Researcher: The target is a peptidase C-terminal archaeal/bacterial domain-containing protein from Cystobacterineae, possibly just one domain of it.

Target sequence: MDIPAGRTQLRVHVTGAFQDTELRVKRGAVPTLTETRCAYGYSSQSMDCVVSAPAAGTWYVLLTGKYRGVTLTGMDQLTQAASGIEPILNGSRTRVPSGTGSHYYVVSVPDGAKSLQVSTVGIPKSTSGATNLYVRRGDAPVSTYDCASTISGSDDSCAFTNPQAGLWYIDAYGTSYNDIELRVLHE

Starting minibinder, 67 residues: KKKRIFSMYTFKIDEDGEIKPVEAVLVEIDEDGSVRETNEPMDNATLKKLGDGVFLLIIKLKDEDDN

Structure prediction before any mutation:
Amino acid sequence: MDIPAGRTQLRVHVTGAFQDTELRVKRGAVPTLTETRCAYGYSSQSMDCVVSAPAAGTWYVLLTGKYRGVTLTGMDQLTQAASGIEPILNGSRTRVPSGTGSHYYVVSVPDGAKSLQVSTVGIPKSTSGATNLYVRRGDAPVSTYDCASTISGSDDSCAFTNPQAGLWYIDAYGTSYNDIELRVLHE
Amino acid sequence: KKKRIFSMYTFKIDEDGEIKPVEAVLVEIDEDGSVRETNEPMDNATLKKLGDGVFLLIIKLKDEDDN
């Protein structure tokens, strides 16, 4: 499938939310409470709205429920053609395409964050192959990195305390892997 | 000519239910394929509190006009 020029995705993600929160998204008007909710994320403490190939215009995301101590992150994304670096949202879980070699990602870490955790997990581990994880602030970890996790198997992690604000780049690398999930959380 | 590859925006809703905008990031690709972050004013996303436990995020998506 060719991905045309233009936006491939509009995504809104909430982390730290408790189970009594709901998101709804609609183009052109405020959603009603009878319209379909966005999905829960990968845990009961996150909510995720994803719109594929969103049309231009004004989009309305209605948040209802107990929103206290939460982080709301949104992104509009164009097709990555030249750089090969995929932007990801805080709190997201992203399937790494199976195969060989590197897949690069970037996440924005805001000023004042207390932690940044990046991990790869095989789902399931027994058949996922092996990956290495490299993380670098400021540029892709091609020749240098701020953290490398090269543990045998599919599971690797990098953790940072009081991470410097800015763009953090991630390389998920391996010679043969599938069913790998990349997880990113800054708090 | 530079191409935008994404814009990302973050808001916090604190323990008192008050909105704190945290970050807006525009990421661009240079002609040579280099990826750069720019910090530009957040002008395409607004979060409003409509009432207790009710918030509205308004996102303006423009047509792609720049590549």

How does the binder sit?

Modeller: Two binder strands pair with the target through backbone hydrogen bonds. The first, from I5 to D14, runs along target residues 69 to 78. The fifth, from F55 to L61, follows target residues 57 to 63. Between them, the binder's middle strands reach target P110 and L167. Every structure and outcome here is a computed prediction, not a laboratory measurement. Residues are the binder's unless marked as the target's.

Researcher: Take E37D with L56F. E37 rests on target L167 and hydrogen-bonds to its backbone, while L56 touches target V30, Y60 and L62. Is this variant predicted to bind better than the start?

Modeller: No, far worse, so the starting design remains the incumbent. D37 loses the hydrogen bond, F56 keeps only target Y60, and G53 loses its backbone bond to target G65. Aspartate may be too short and phenylalanine too bulky, but their effects cannot be separated.

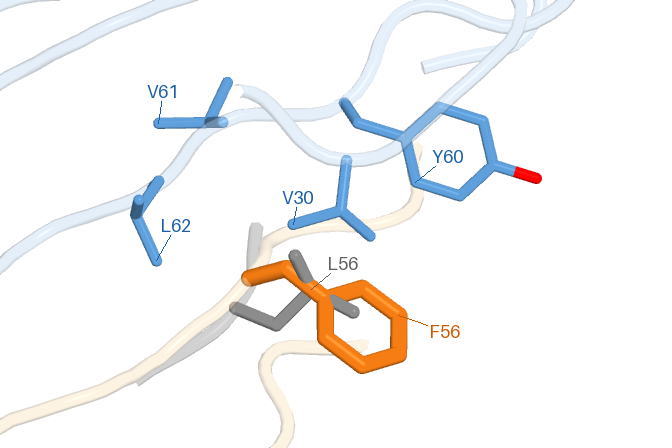
L56F beside target V30, Y60 and L62, with the old side chain gray, the new one orange and target residues blue. The close-ups each come from a single predicted structure, whose polar contacts are dashed; the text goes by what most predictions agree on, which may be fewer bonds.

Researcher: I13 lies against target Y67 and V70 and pairs with the backbone of target G69 and V70. E37 meets target L167. How does binding shift with I13F and E37I?

Modeller: Predicted binding shifts sharply downward, and no reliable pose emerges. The ring might crowd the strand pairing, and isoleucine cannot make glutamate's side-chain hydrogen bond, but no contacts are available to support either idea.

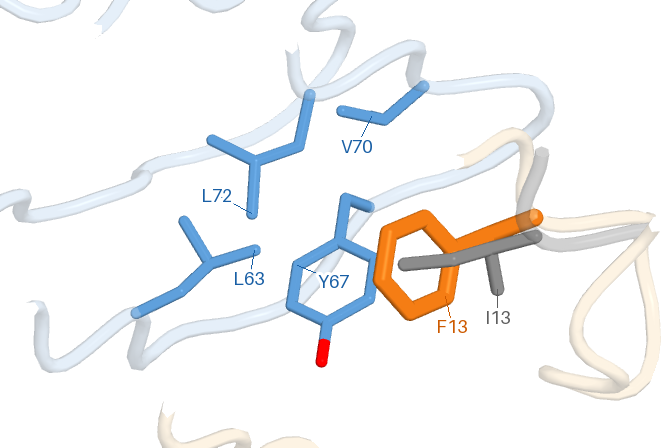
I13F among target L63, Y67, V70 and L72.

Researcher: I5 and S7 make backbone bonds to target L78 and D76, respectively. What happens to affinity with I5Q and S7E?

Modeller: Predicted affinity falls steeply, and the binder cannot be placed with confidence. Glutamate could be repelled by target D76, and glutamine favors a strand less than isoleucine does. Either could contribute.

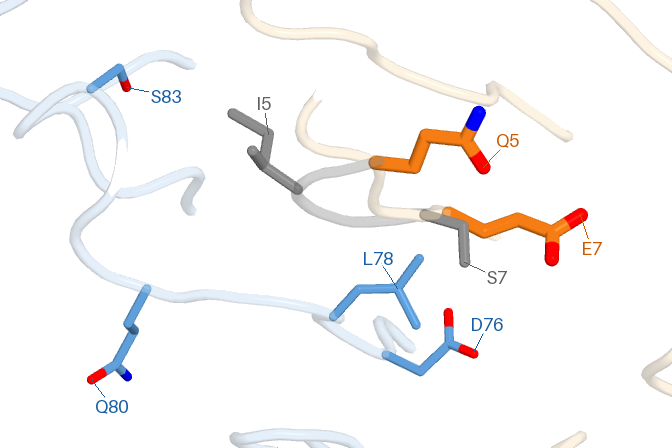
I5Q and S7E near target D76, L78, Q80 and S83.

Researcher: F11 pairs with the backbone of target L72, and V35 grazes target Y169. Briefly, what is the effect of F11Q with V35Y?

Modeller: Strongly negative in the prediction, with the pose left uncertain. Removing a hydrophobic ring may unsettle the first strand, or tyrosine may be too large at position 35.

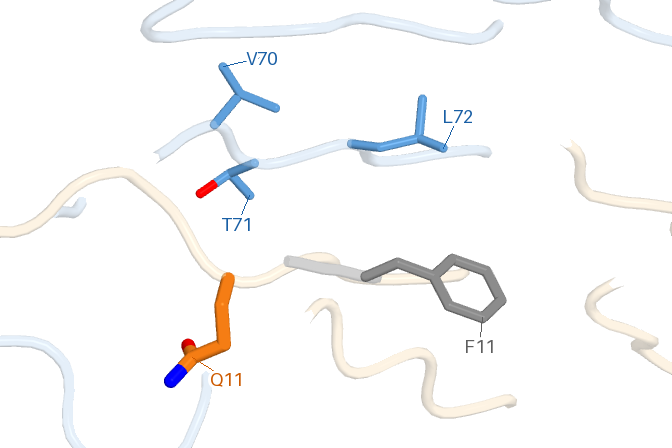
F11Q laid onto the earlier design's pose, near target V70, T71 and L72.

Researcher: G33 has no stable target contact. L57 nestles against target V12, V61 and L72, with a backbone bond to target V61. Do G33E and L57E make a better binder?

Modeller: No, a much poorer one is predicted. The pose moves, and E57 loses that bond and lies against target T58 and Y60, while E33 stays unengaged. The likely problem is the cost of burying a charge among hydrophobic residues, though L57E is not isolated.

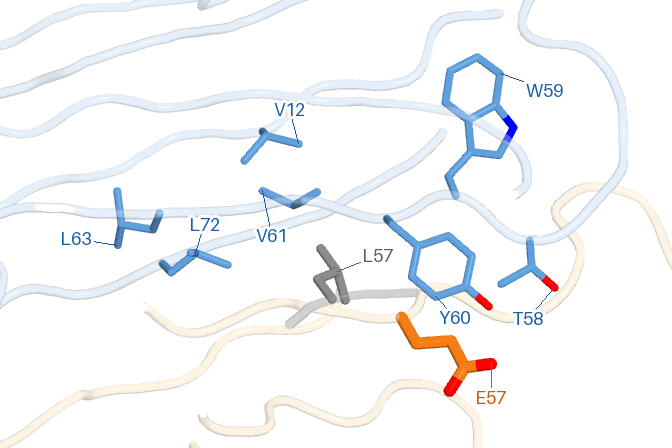
L57E with target V12, T58, Y60, V61 and L72.

Researcher: How does binding shift with V35L alone, replacing the valine that skims target Y169?

Modeller: Predicted binding shifts upward, and this variant becomes the incumbent. L35 reaches target V106, so the longer side chain probably fills hydrophobic space that valine leaves open. The gain comes even though E37 loses its hydrogen bond to target L167, suggesting that bond is dispensable.

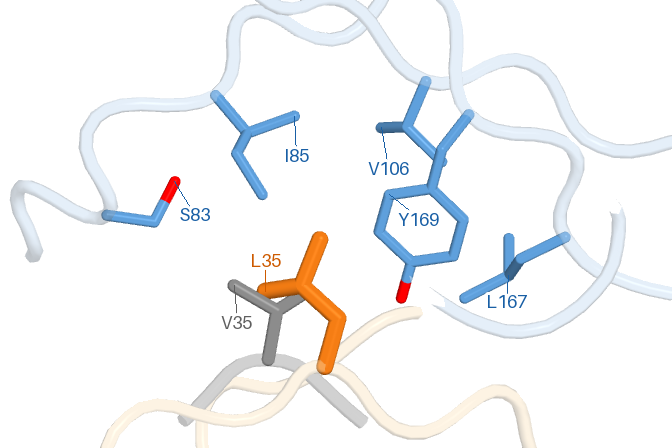
V35L near target V106, L167 and Y169.

Researcher: In this incumbent, loop residue E64 only brushes target R7 and L78. What happens to affinity with E64H?

Modeller: Computed affinity holds about steady, and the mutation is not kept. H64 finds no lasting contact, so there seems to be little lost or gained.

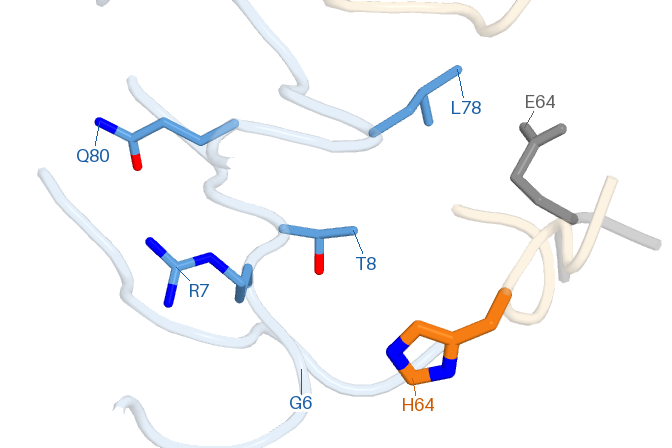
E64H near target R7, T8 and L78.

Researcher: On the first strand, F6 sits against target M75, Q77 and P87, while K12 grazes target V70 and T71. What is the effect of F6R with K12T?

Modeller: Strongly negative for predicted binding. R6 only skims target D76 and Q77, whereas T12 keeps lysine's light contacts. Lost aromatic packing is the likelier cause, although the mutations come together.

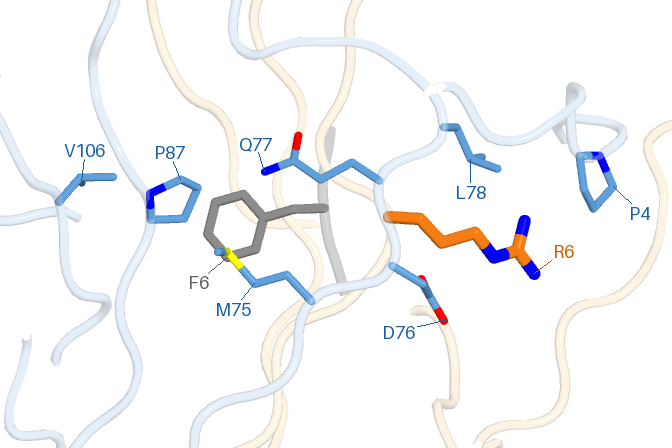
F6R among target M75, D76, Q77 and P87.

Researcher: I59 touches target L10 and pairs with the backbone of target W59. Loop residue D63 brushes target I3 and A56. Do I59D and D63I improve on the incumbent?

Modeller: No, the variant is predicted to bind less well. D59 loses both contacts and sits near target D76, where like charges probably repel. I63 gains a contact with target L78 and the first strand gains hydrogen bonds, apparently without compensating.

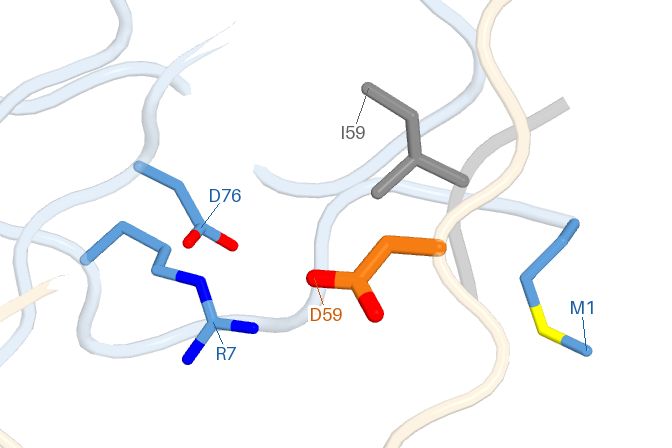
I59D near target M1, R7 and D76, with the old binder laid onto the new pose.

Researcher: F55 rests on target L63 and Y67 and makes a backbone bond to the former. Does binding shift with F55Y?

Modeller: Not appreciably in the prediction, so the incumbent stays. Y55 keeps the same contacts, and V54 gains one with target T64. The added hydroxyl seems tolerated but finds no hydrogen-bond partner on the target.

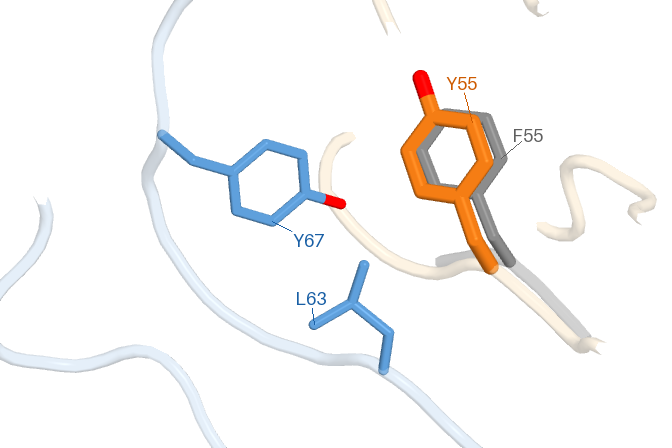
F55Y beside target L63 and Y67.

Researcher: K3 has no persistent target contact, and L35 meets target V106. What happens to affinity with K3R and L35V?

Modeller: Expected affinity falls. R3 touches and hydrogen-bonds to target Q80, but V35 loses steady contact with the target. Since leucine helps on its own, reverting it probably explains the decline.

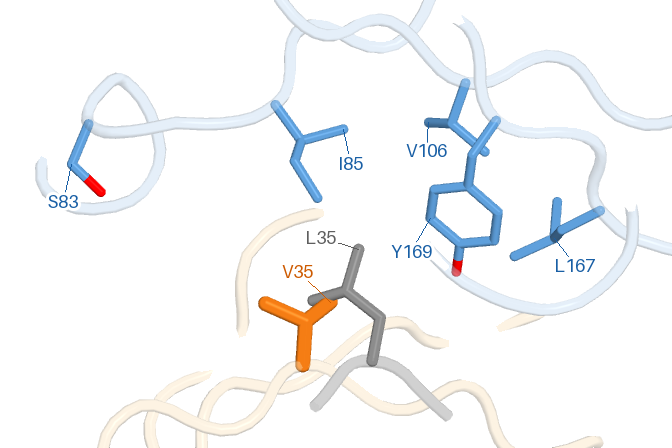
L35V near target V106, L167 and Y169.

Researcher: E23, on the second strand, lies against target P110, and F55 against target L63 and Y67. What is the predicted effect of E23Q with F55L?

Modeller: Positive. Both mutations join V35L in the incumbent. L55 preserves phenylalanine's contacts, while Q23 touches target P110 only lightly. M8 gains packing against target M75 and T10 a hydrogen bond to target T73, though L47 leaves target L72. Position 55 apparently needs no ring, and the first strand may settle better, but neither mutation can take sole credit.

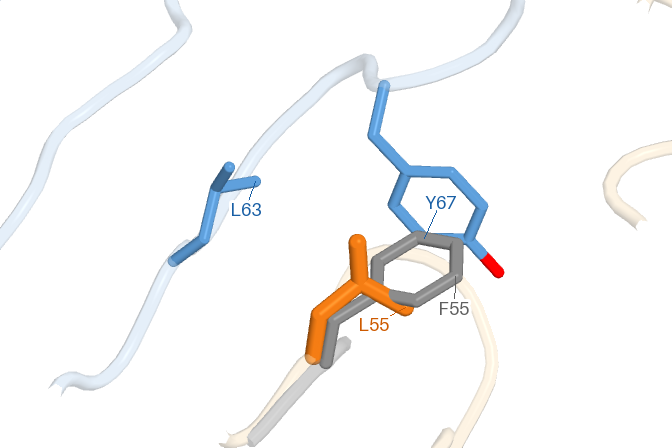
F55L beside target L63 and Y67.

Researcher: I59 still touches target L10 and pairs with target W59, while E64 now grazes target P4 and A5. Do I59L and E64H make a better binder?

Modeller: Yes, a better one is predicted, and it becomes the incumbent. L59 keeps the backbone bond but loses target L10. H64 settles against target T8, D76, Q77 and L78, hydrogen-bonding to the aspartate. Histidine plausibly suits that acidic neighbor better than glutamate does. Yet E64H alone is neutral in the earlier design, so any benefit from it seems to depend on I59L or the other intervening mutations.

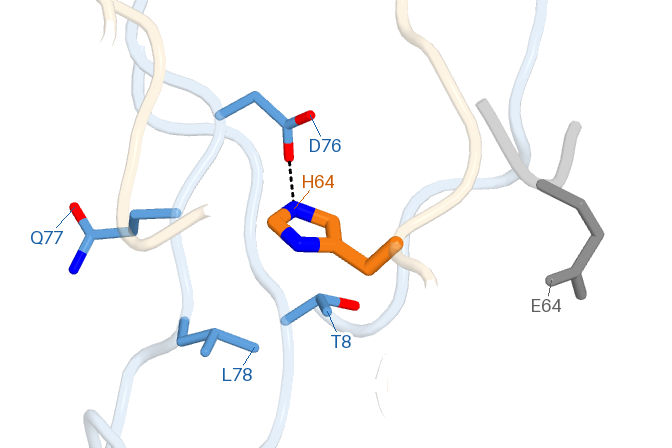
E64H among target T8, D76, Q77 and L78, with the old binder laid onto the new pose.

Researcher: Loop residue K62 lightly touches target A56 and D76. How does binding shift with K62E?

Modeller: Modelled binding hardly shifts, and lysine is retained. E62 only brushes target A56. This position is probably too loosely engaged for a charge reversal to matter.

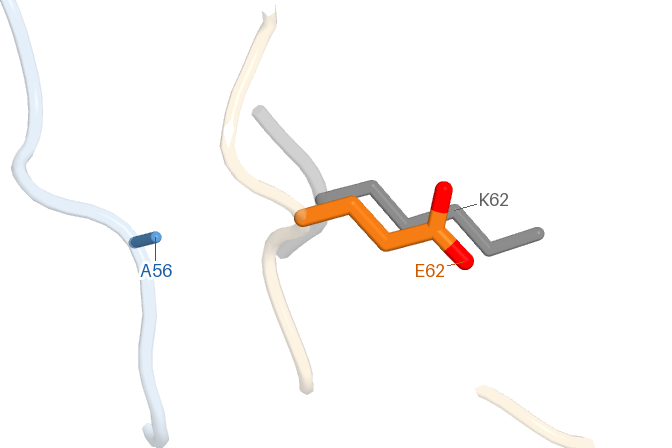
K62E beside target A56.

Researcher: L56 contacts target V30 and Y60. L57 contacts target V61 and L72, pairing with the valine's backbone. What happens to affinity with L56I and L57I?

Modeller: Predicted affinity falls sharply. The pose changes, I56 trades target Y60 for target L62, and I57 keeps only its backbone bond. L59 also stops pairing with target W59. Isoleucine branches closer to the backbone than leucine, so shape probably matters at one or both positions.

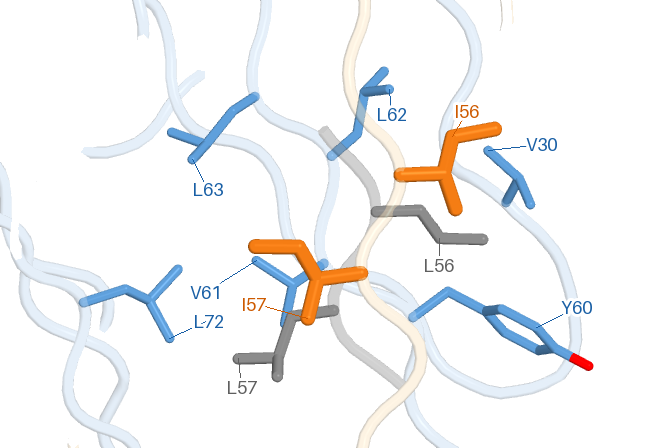
L56I and L57I among target V30, Y60, V61, L62 and L72.

Researcher: K49, on the fourth strand, touches target Y67. L61 fits against target L10, P54, W59 and D76, with a backbone bond to target G57. What is the effect of K49F with L61I?

Modeller: Strongly negative, as computed. F49 still touches target Y67, and I61 swaps target P54 for target A56, but H64 loses its packing against target T8 and D76. Altered branching at 61 may displace the following loop, though K49F could also contribute.

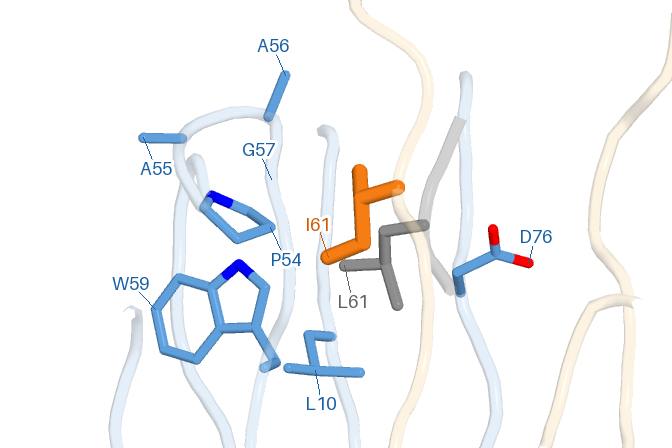
L61I among target L10, P54, A56, W59 and D76.

Researcher: K12 skims target V70 and T71, and L59 pairs with target W59. Do K12F and L59I beat the incumbent?

Modeller: No, predicted binding is poorer. F12 lies against target G69 and V70, and I59 regains target L10. However, I5 loses target P87, M8 loses target M75, and D16 loses a hydrogen bond to target R68. Those losses may outweigh the gains, but the contacts do not show which mutation is responsible.

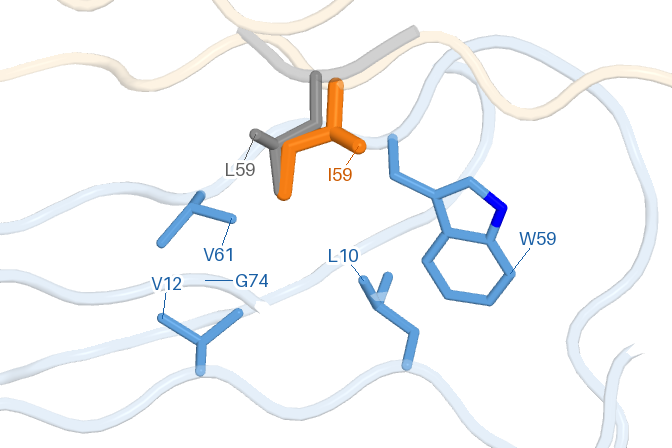
L59I near target L10, V12, W59 and V61.

Researcher: Which design is best overall?

Modeller: The one carrying E23Q, V35L, F55L, I59L and E64H. It is predicted to bind far better than the start, with a confidently modelled interface.

Final sequence: KKKRIFSMYTFKIDEDGEIKPVQAVLVEIDEDGSLRETNEPMDNATLKKLGDGVLLLILKLKDHDDN

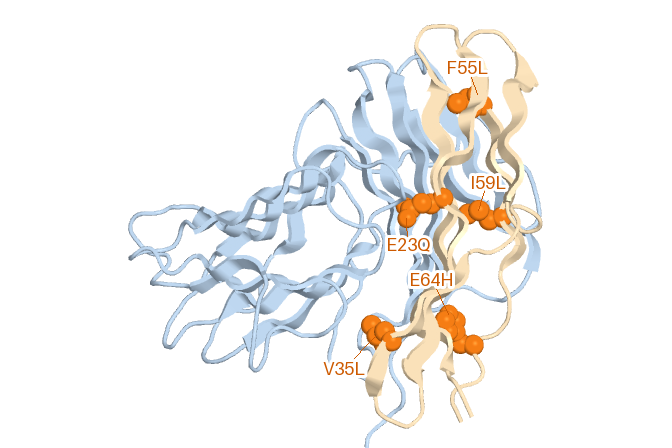
The whole final complex, with the target pale blue, the binder pale orange and side chains that differ from the start as orange spheres.

Researcher: What does this target want from a binder?

Modeller: The predictions favor two strands paired with the target's backbone and supported by well-fitted hydrophobic side chains. In the best design these are aromatic F6 and aliphatic I13 on one strand, and leucines at 55, 56, 57 and 61 on the other, although 55 also accepts a ring. Leucine at 35, reaching target V106, is the only gain isolated to one mutation. Leucine at 59 with histidine at 64, beside target D76, is favored as a pair, as is Q23 with L55.

The predictions disfavor variants that put charge into the packing at 6 or 57, place acids near target D76 at 7 or 59, or swap the fifth strand's leucines for isoleucine. Variants with rings at 13 or 56, or glutamine at 11, also fare badly. These warnings all come from paired mutations, so blame on any single residue remains an inference.